The binder, an antibody Fv, covered a patch of the general stress protein CsbD from Bacteroidota where two helices gave way to loops. The patch offered a proline and other nonpolar groups among threonines and basic side chains.

Target sequence: MINSTANTAPIKNWNEQKSKLITRFPTLTEADLHYENGKKDEMLAKVQVKLGKTKEELATIIAAL

Starting design: VH: QVQLVESGGGVVQPGRSLRLSCAASGFTFSRSYFHWVRQAPGKGLEWVALILFDGSNKYYADSVKGRFTISRDNSKNTVYLQVNTLRAEDTALYYCARNSFDDSGGNYIILQYWGQGTLVTVSS VL: QSVLTQPPSVSAAPGQMVTISCSGSSSNIGLFRASWYQHLPGTAPKLLIYDDDKRASGIPDRFSGSKSGTSVTLGITGLQTGDEADYYCGTWDRKKQTYVFGGGTKLTVL

Here is the predicted structure of the unmutated complex.
């Protein structure tokens, strides 16, 4: 179970979400979206910087995938 | 009005270096992505490099990796292309282009605005 | 050779129509939206079509774009002598992690 509240993506397969993110944001790579257990938020913070999105903007985008 | 003005081209010998500049105005520079594109005599357009708004995320064509460096100075509204170890095949007109903005939350890659180019000639 | 394949040239008379094809793969046109650019001699390239089929600002509706599978097509109707130019398709390629242009198509209006 994903344990965050307002910023938690819906329960979905992360591999499916990764594919959709790369299609929507062509400069993202598989490596950009890889994370070690417990480090998803660290990965998302780097993606925010790369895409120029706030935490809230990125969470909204991911939730709508 | 969006304006991009390239400079720094010239005639140089093989193995030498140049720094190309692209002075930008008419938009929010710090929130824009920029490309370099070149066209060799009698050839088509060749994409060279992309820099994202934060300056740390950069992409290069295989033909220039390890030799060219794209950079930006947001305080001067200027994009640079450092072209090192020049070869005859690098002879081209070099264009700067600004990527479009996408208000749907995506970062699509669309070369919307272009400068007039600066010519680099690599000649012995 | 170019990752995206275009015919080297096309020609037609004023007032007629022409299409220009651009064939790619599942790593580029099959994944990402494509654009078309016009390059008139002695000028900077100009965006014609983005997002596969949308005209850029100021582009007349006689220019159109479409996508089918891994290919995109530029259509130009009511040809004018001022349309003589080189035309390029372009998009991102996932495998290369670069932007790629087609080889270009020279349009001659006879």
């Amino acid at each position: 179970m994903i344990n965050s509240t307002a910023n938690t993506a819906p329960i979905k397969n992360w591999n499916e979400q990764k594919s959709k993110l790369i299609t929507r944001f062509p400069t993202l790579t598989e490596a950009d979206l890889h994370y070690e257990n417990g480090k998803k938020d660290e990965m998302l913070a780097k993606v925010q910087v790369k895409l120029g999105k706030t935490k809230e903007e990125l969470a909204t985008i991911i939730a709508a995938l | 009005q969006v304006q991009l003005v390239e400079s720094g081209g010239g005639v140089v010998q093989p193995g030498r270096s140049l720094r190309l500049s692209c002075a930008a105005s008419g938009f929010t520079f710090s929130r824009s992505y920029f490309h370099w594109v070149r066209q060799a005599p009698g050839k088509g357009l060749e994409w060279v490099a992309l820099i994202l708004f934060d300056g740390s995320n950069k992409y290069y064509a295989d033909s220039v990796k390890g030799r060219f460096t794209i950079s930006r100075d947001n305080s001067k509204n200027t994009v640079y292309l450092q072209v090192n170890t020049l070869r005859a095949e690098d002879t081209a007109l070099y264009y700067c282009a600004r990527n479009s903005f996408d208000d749907s939350g995506g970062n699509y890659i669309i070369l919307q605005y272009w400068g007039q180019g600066t010519l680099v000639t690599v000649s012995s | 050779q170019s990752v995206l394949t275009q015919p080297p040239s096309v020609s037609a008379a004023p007032g007629q129509m022409v299409t220009i094809s651009c064939s790619g793969s599942s790593s580029n046109i099959g994944l990402f939206r494509a654009s078309w650019y016009q390059h008139l001699p002695g000028t900077a390239p100009k965006l014609l079509i983005y997002d596969d089929d949308k005209r850029a600002s100021g582009i007349p509706d006689r220019f159109s774009g479409s996508k089918s599978g891994t290919s995109v097509t530029l259509g130009i109707t009511g040809l004018q002598t001022g349309d003589e130019a080189d035309y390029y398709c372009g998009t991102w390629d996932r495998k290369k992690q670069t932007y790629v242009f087609g080889g270009g198509t020279k349009l001659t209006v006879l």

Numbering ran sequentially along each chain rather than by an antibody scheme. At the start, the light chain covered target Ile22, Thr23 and Glu30, while the heavy chain covered target Arg24, Phe25 and Lys50 to Lys53. Both met at target Pro26 and Thr27. All structures and outcomes were model predictions, untested by experiment.

## Mutant 1: light-chain Trp92Leu

Light-chain Trp92, in CDR-L3, lay against target Pro26 and Thr27 and hydrogen-bonded to the Pro26 backbone. With leucine here, predicted binding suffered severely. The mutant could not be placed reliably on the target, probably because leucine supplied neither the broad ring nor its hydrogen-bond donor.

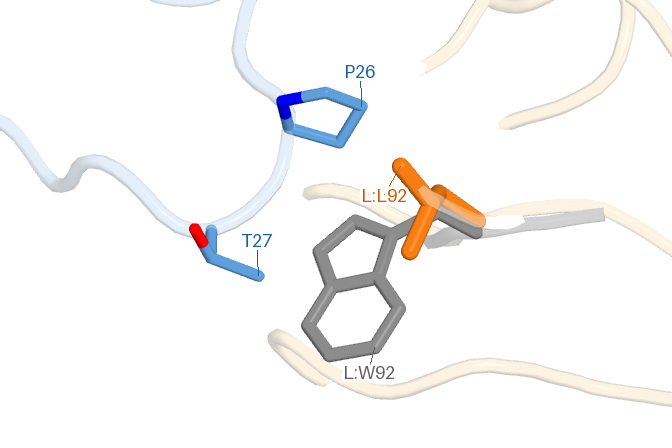
Light-chain Trp92Leu is overlaid on the earlier pose, with the old side chain gray, the new one orange, and target Pro26 and Thr27 blue. In every panel, a dashed line is a polar contact in that particular model; the text goes by what most predictions agree on, which may be fewer bonds.

## Mutant 2: heavy-chain Gly105Asp

Heavy-chain Gly105, in CDR-H3, hydrogen-bonded through its backbone to target Lys53. The aspartate mutant was expected to bind more tightly than the starting design and became the running best. Aspartate only grazed target Arg24, so the gain may have come from negative charge near a basic surface.

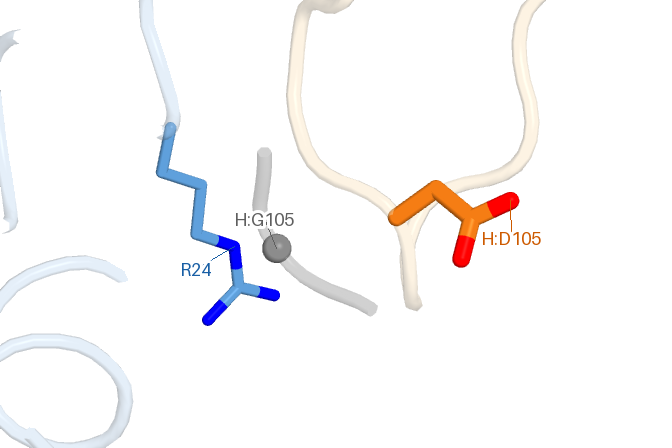
Heavy-chain Gly105Asp is shown beside target Arg24, with the old binder overlaid on the new pose.

## Mutant 3: heavy-chain Asn107Leu

Heavy-chain Asn107, in CDR-H3, rested on target Phe25 and hydrogen-bonded to the backbone of target Leu51. In silico, the leucine mutant's affinity declined relative to the running best. Leucine kept the Phe25 contact and formed a backbone-to-backbone hydrogen bond with target Arg24, which apparently did not repay the lost bond to Leu51.

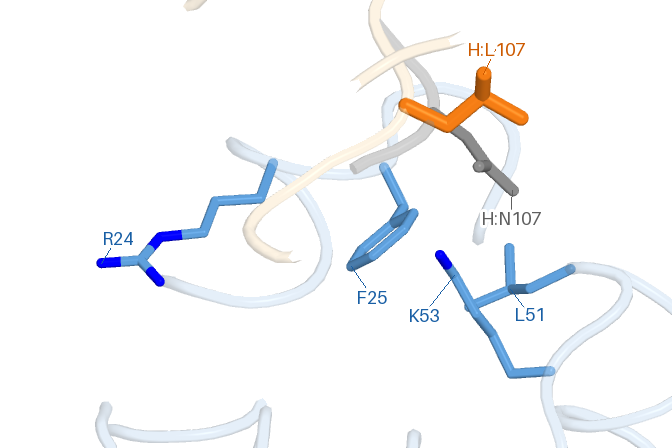
Heavy-chain Asn107Leu is shown with target Arg24, Phe25, Leu51 and Lys53.

## Mutant 4: light-chain Phe32Val

Light-chain Phe32, in CDR-L1, spanned target Ile22, Thr23 and Pro26. Modelled binding suffered with the swap to valine. Valine reached only Pro26 and was probably too small for this surface. Among other shifts, light-chain Arg94 traded its salt bridge with target Glu30 for contacts with Ile22 and Pro26.

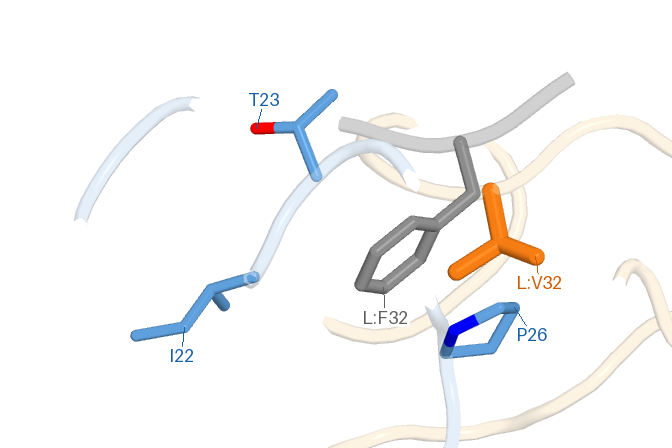
Light-chain Phe32Val is shown with target Ile22, Thr23 and Pro26.

## Mutant 5: heavy-chain Leu50Gly

Heavy-chain Leu50, in CDR-H2, only brushed target Thr27. The glycine mutant was expected to bind far less tightly than the running best. No dependable binding arrangement emerged. So faint a contact hardly explained the loss, suggesting that leucine supported the surrounding binding loops.

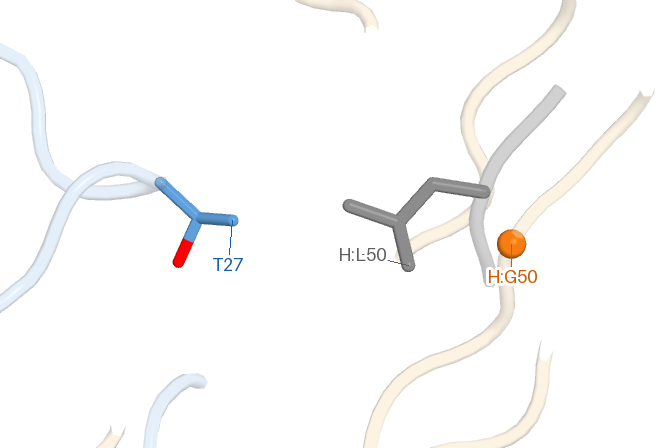
Heavy-chain Leu50Gly is shown beside target Thr27.

## Mutant 6: heavy-chain Tyr59Phe

Heavy-chain Tyr59, in CDR-H2, lay against target Thr27 and hydrogen-bonded to its backbone and to target Lys50. In silico, the phenylalanine mutant's affinity was about on par with the running best, and tyrosine was retained. Phenylalanine kept the packing without the hydrogen bonds, implying that the ring mattered more than the hydroxyl.

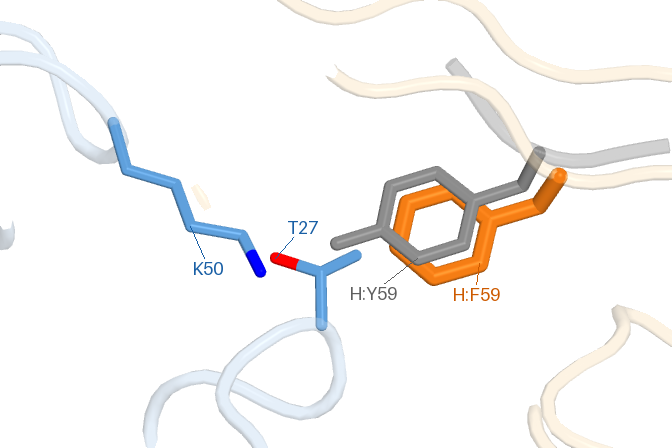
Heavy-chain Tyr59Phe is shown with target Thr27 and Lys50.

## Mutant 7: heavy-chain Tyr108Leu

Heavy-chain Tyr108, in CDR-H3, pressed against target Arg24 and Pro26. With leucine in its place, predicted binding suffered severely. Leucine met target Thr27 instead, while heavy-chain Leu52 lost its contact with Thr27 and heavy-chain Tyr59 its hydrogen bond there. New contacts elsewhere did not compensate, suggesting that the tyrosine ring had helped seat the binder.

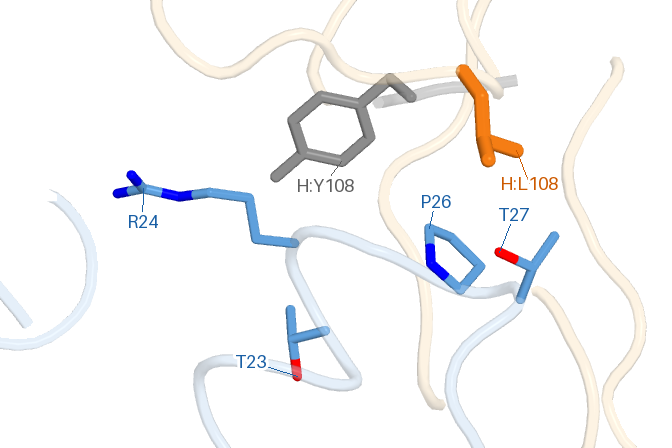
Heavy-chain Tyr108Leu is shown with target Thr23, Arg24, Pro26 and Thr27.

## Mutant 8: light-chain Phe32Gln

Glutamine replaced the light-chain Phe32 ring that covered target Ile22, Thr23 and Pro26. The mutant was expected to bind less tightly than the running best. As with valine, only the Pro26 contact survived, and light-chain Arg94 shifted and lost its salt bridge. Neither a small nonpolar nor a longer polar side chain seemed able to replace the flat ring.

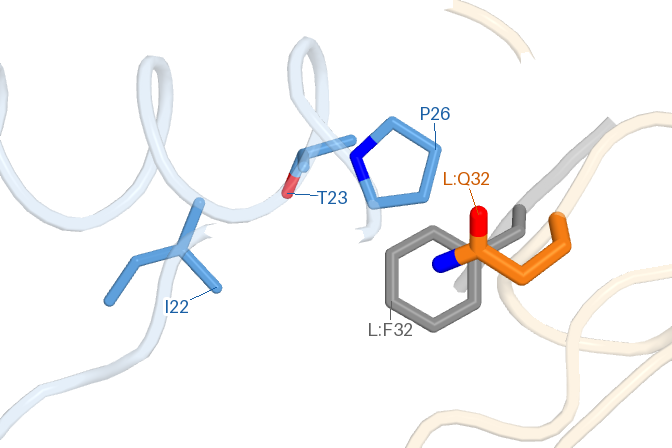
Light-chain Phe32Gln is shown with target Ile22, Thr23 and Pro26.

## Mutant 9: light-chain Leu31His

Light-chain Leu31, in CDR-L1, made only glancing contact with target Thr23. In silico, the histidine mutant's affinity declined relative to the running best. Histidine skimmed target Ile22 and Thr23 without forming hydrogen bonds, and these contacts did not clearly explain the decline.

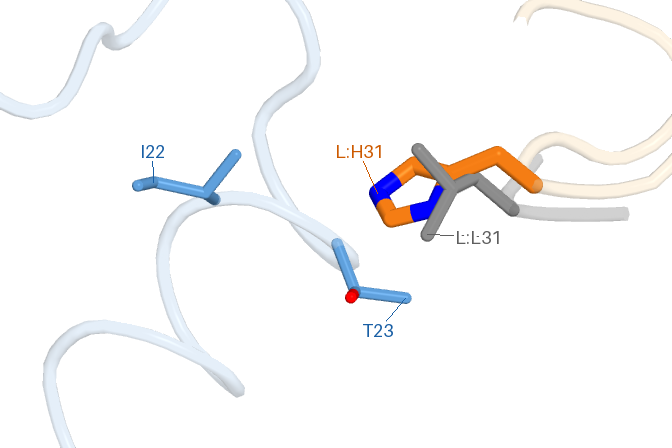
Light-chain Leu31His is shown with target Ile22 and Thr23.

## Mutant 10: heavy-chain Tyr33Gly

Heavy-chain Tyr33, in CDR-H1, lightly touched target Thr27 and Lys50. Computed binding suffered with the swap to glycine. Glycine made no lasting target contact, and heavy-chain Leu52 lost its packing against Thr27. The ring may therefore have helped position neighbouring side chains.

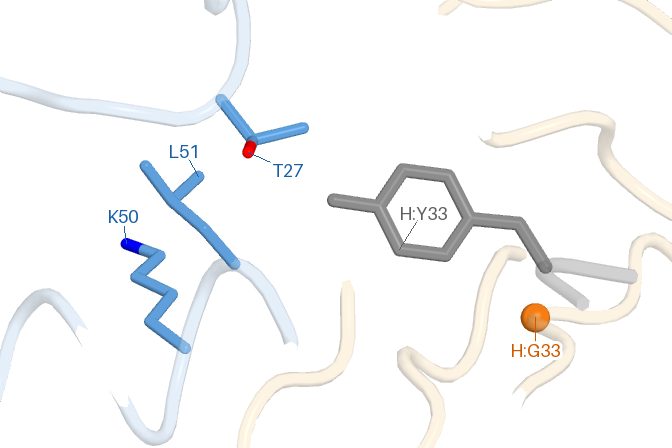
Heavy-chain Tyr33Gly is shown with target Thr27, Lys50 and Leu51.

## Mutant 11: light-chain Leu31Lys

Lysine replaced light-chain Leu31, which only just reached target Thr23. The mutant was expected to bind more tightly than the running best, and the swap was carried forward with heavy-chain Gly105Asp. Lysine hydrogen-bonded to target Ser19 and Thr23, including the Ser19 backbone. Its long, flexible chain probably delivered a donor where leucine had none and histidine made no bond. Elsewhere, heavy-chain Asn107 gained a hydrogen bond to target Lys53, while light-chain Arg94 lost its packing against target Ile22.

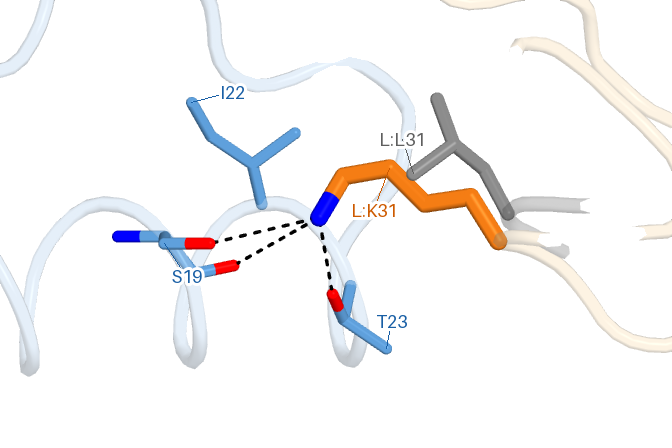
Light-chain Leu31Lys is shown with target Ser19, Ile22 and Thr23.

## Mutant 12: heavy-chain Tyr33Glu

In the new running best, heavy-chain Tyr33 grazed target Lys50 and Leu51. In silico, the glutamate mutant's affinity declined. Glutamate found no stable partner despite the nearby lysine. Heavy-chain Asn107 and Ile109 also lost contacts with target Lys53 and Thr27, respectively, again suggesting a supporting role for the ring.

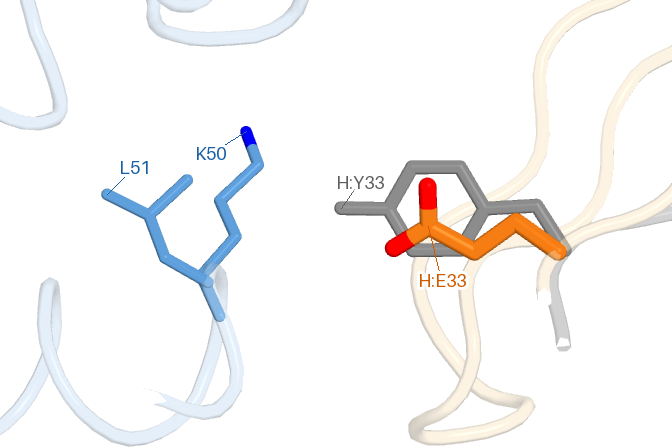
Heavy-chain Tyr33Glu is shown with target Lys50 and Leu51.

## Mutant 13: heavy-chain Asp105Ile

By this stage, heavy-chain Asp105 formed salt bridges with target Arg24 and Lys53. With isoleucine here, predicted binding suffered. Isoleucine merely brushed target Arg24 and Phe25, and neighbouring CDR-H3 residues lost contacts with target Pro26, Thr27 and Lys53. Aspartate's advantage over both glycine and isoleucine pointed to its charge.

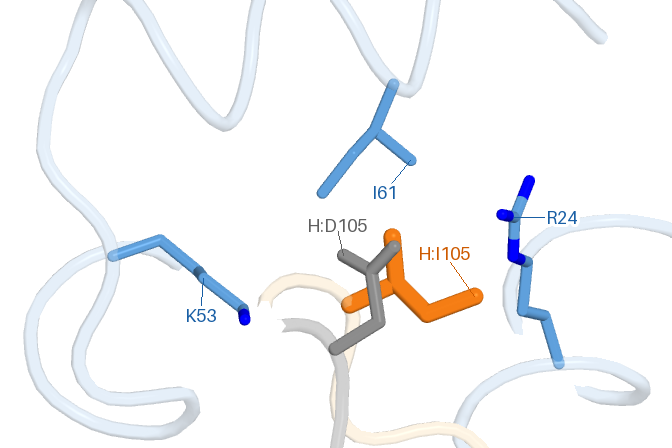
Heavy-chain Asp105Ile is shown with target Arg24, Lys53 and Ile61.

## Mutant 14: heavy-chain Leu50Pro

Proline replaced heavy-chain Leu50, which had marginal contact with target Thr27. The mutant was expected to bind far less tightly than the running best. Its position on the target was uncertain. Proline, which restricts the backbone and lacks an amide hydrogen, may have distorted the base of CDR-H2.

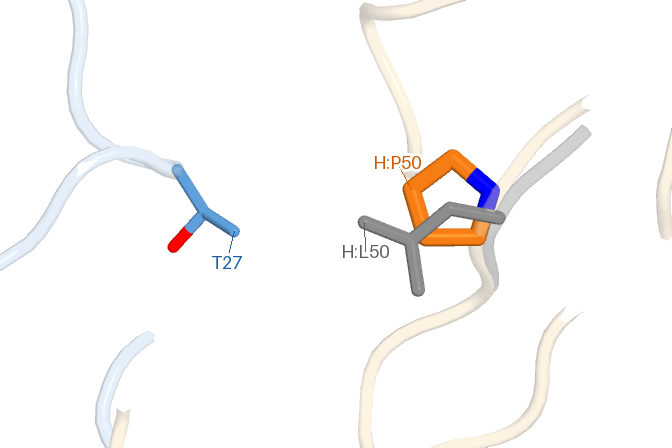
Heavy-chain Leu50Pro is shown beside target Thr27.

## Mutant 15: heavy-chain Tyr108Trp

Tryptophan replaced heavy-chain Tyr108, which lay against target Arg24 and Pro26. In silico, affinity declined relative to the running best. The larger ring met target Thr23 and Arg24 but left Pro26, as leucine had. Since leucine fared far worse, an aromatic ring probably helped, with tyrosine fitting more closely.

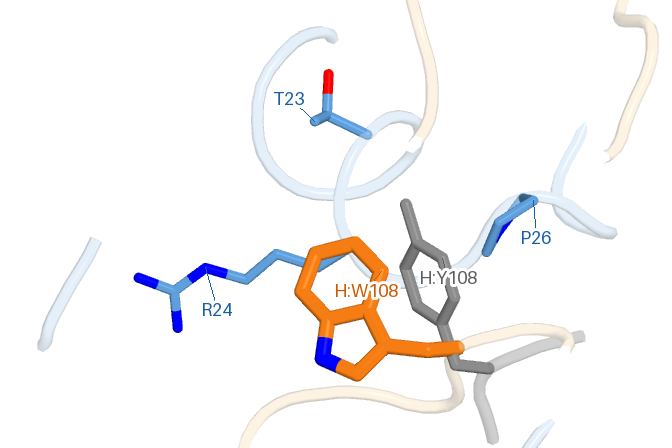
Heavy-chain Tyr108Trp is shown with target Thr23, Arg24 and Pro26.

## Mutant 16: heavy-chain Leu50Gln

Heavy-chain Leu50, at the fringe of target Thr27, was swapped for the similarly sized glutamine. Modelled binding suffered severely. As with glycine and proline, no reliable placement emerged, suggesting that the binder needed nonpolar bulk here to hold its shape.

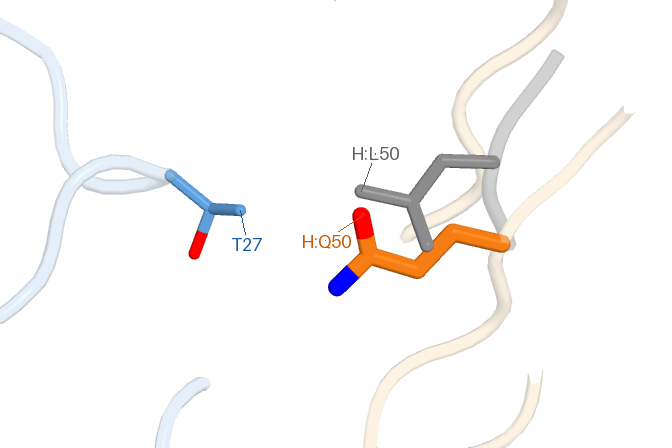
Heavy-chain Leu50Gln is shown beside target Thr27.

## Mutant 17: heavy-chain Gly106Pro

Heavy-chain Gly106, in CDR-H3, had no persistent contact with the target. The proline mutant was expected to bind more tightly than the running best, and the swap was kept. Proline made no persistent contact either, although light-chain Lys31 gained packing against target Ile22. Local contacts did not explain the gain, but proline may have stiffened the loop in a suitable shape.

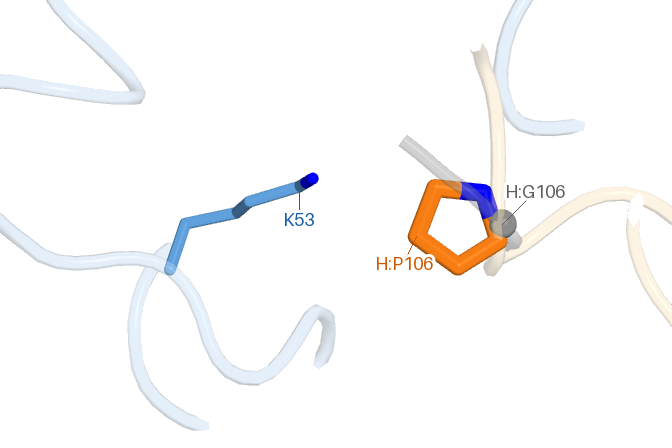
Heavy-chain Gly106Pro is shown with target Lys53.

## The best design and what the predictions favored

The overall best design combined heavy-chain Gly105Asp/Gly106Pro with light-chain Leu31Lys. It was predicted to bind far better than the starting design, although its interface was modelled with only moderate confidence.

Final design: VH: QVQLVESGGGVVQPGRSLRLSCAASGFTFSRSYFHWVRQAPGKGLEWVALILFDGSNKYYADSVKGRFTISRDNSKNTVYLQVNTLRAEDTALYYCARNSFDDSDPNYIILQYWGQGTLVTVSS VL: QSVLTQPPSVSAAPGQMVTISCSGSSSNIGKFRASWYQHLPGTAPKLLIYDDDKRASGIPDRFSGSKSGTSVTLGITGLQTGDEADYYCGTWDRKKQTYVFGGGTKLTVL

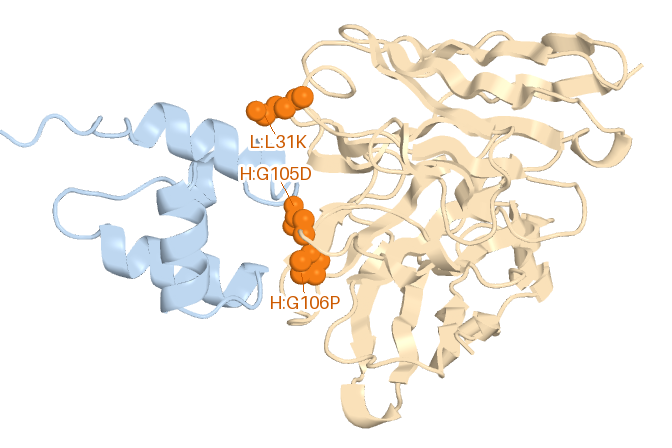
The final complex is shown with the target pale blue, the binder pale orange and the side chains changed from the start as orange spheres.

The predictions favored aromatic side chains around target Pro26, namely light-chain Phe32 and Trp92 and heavy-chain Tyr108. At heavy-chain position 59, either tyrosine or phenylalanine served against target Thr27. Around this core, they favored polar groups with partners in reach: heavy-chain Asp105 near target Arg24 and Lys53, heavy-chain Asn107 at the target Leu51 backbone, and light-chain Lys31 at target Ser19 and Thr23. The aspartate's salt bridges did not appear in the final model, so general charge matching was the safer inference.

The predictions also favored residues with little direct contact that probably shaped the binding loops: nonpolar Leu50, aromatic Tyr33 and rigid Pro106, all on the heavy chain. They disfavored replacing the core rings with smaller side chains, enlarging heavy-chain Tyr108, putting aliphatic residues at heavy-chain positions 105 and 107, and treating a residue as dispensable because it scarcely met the target.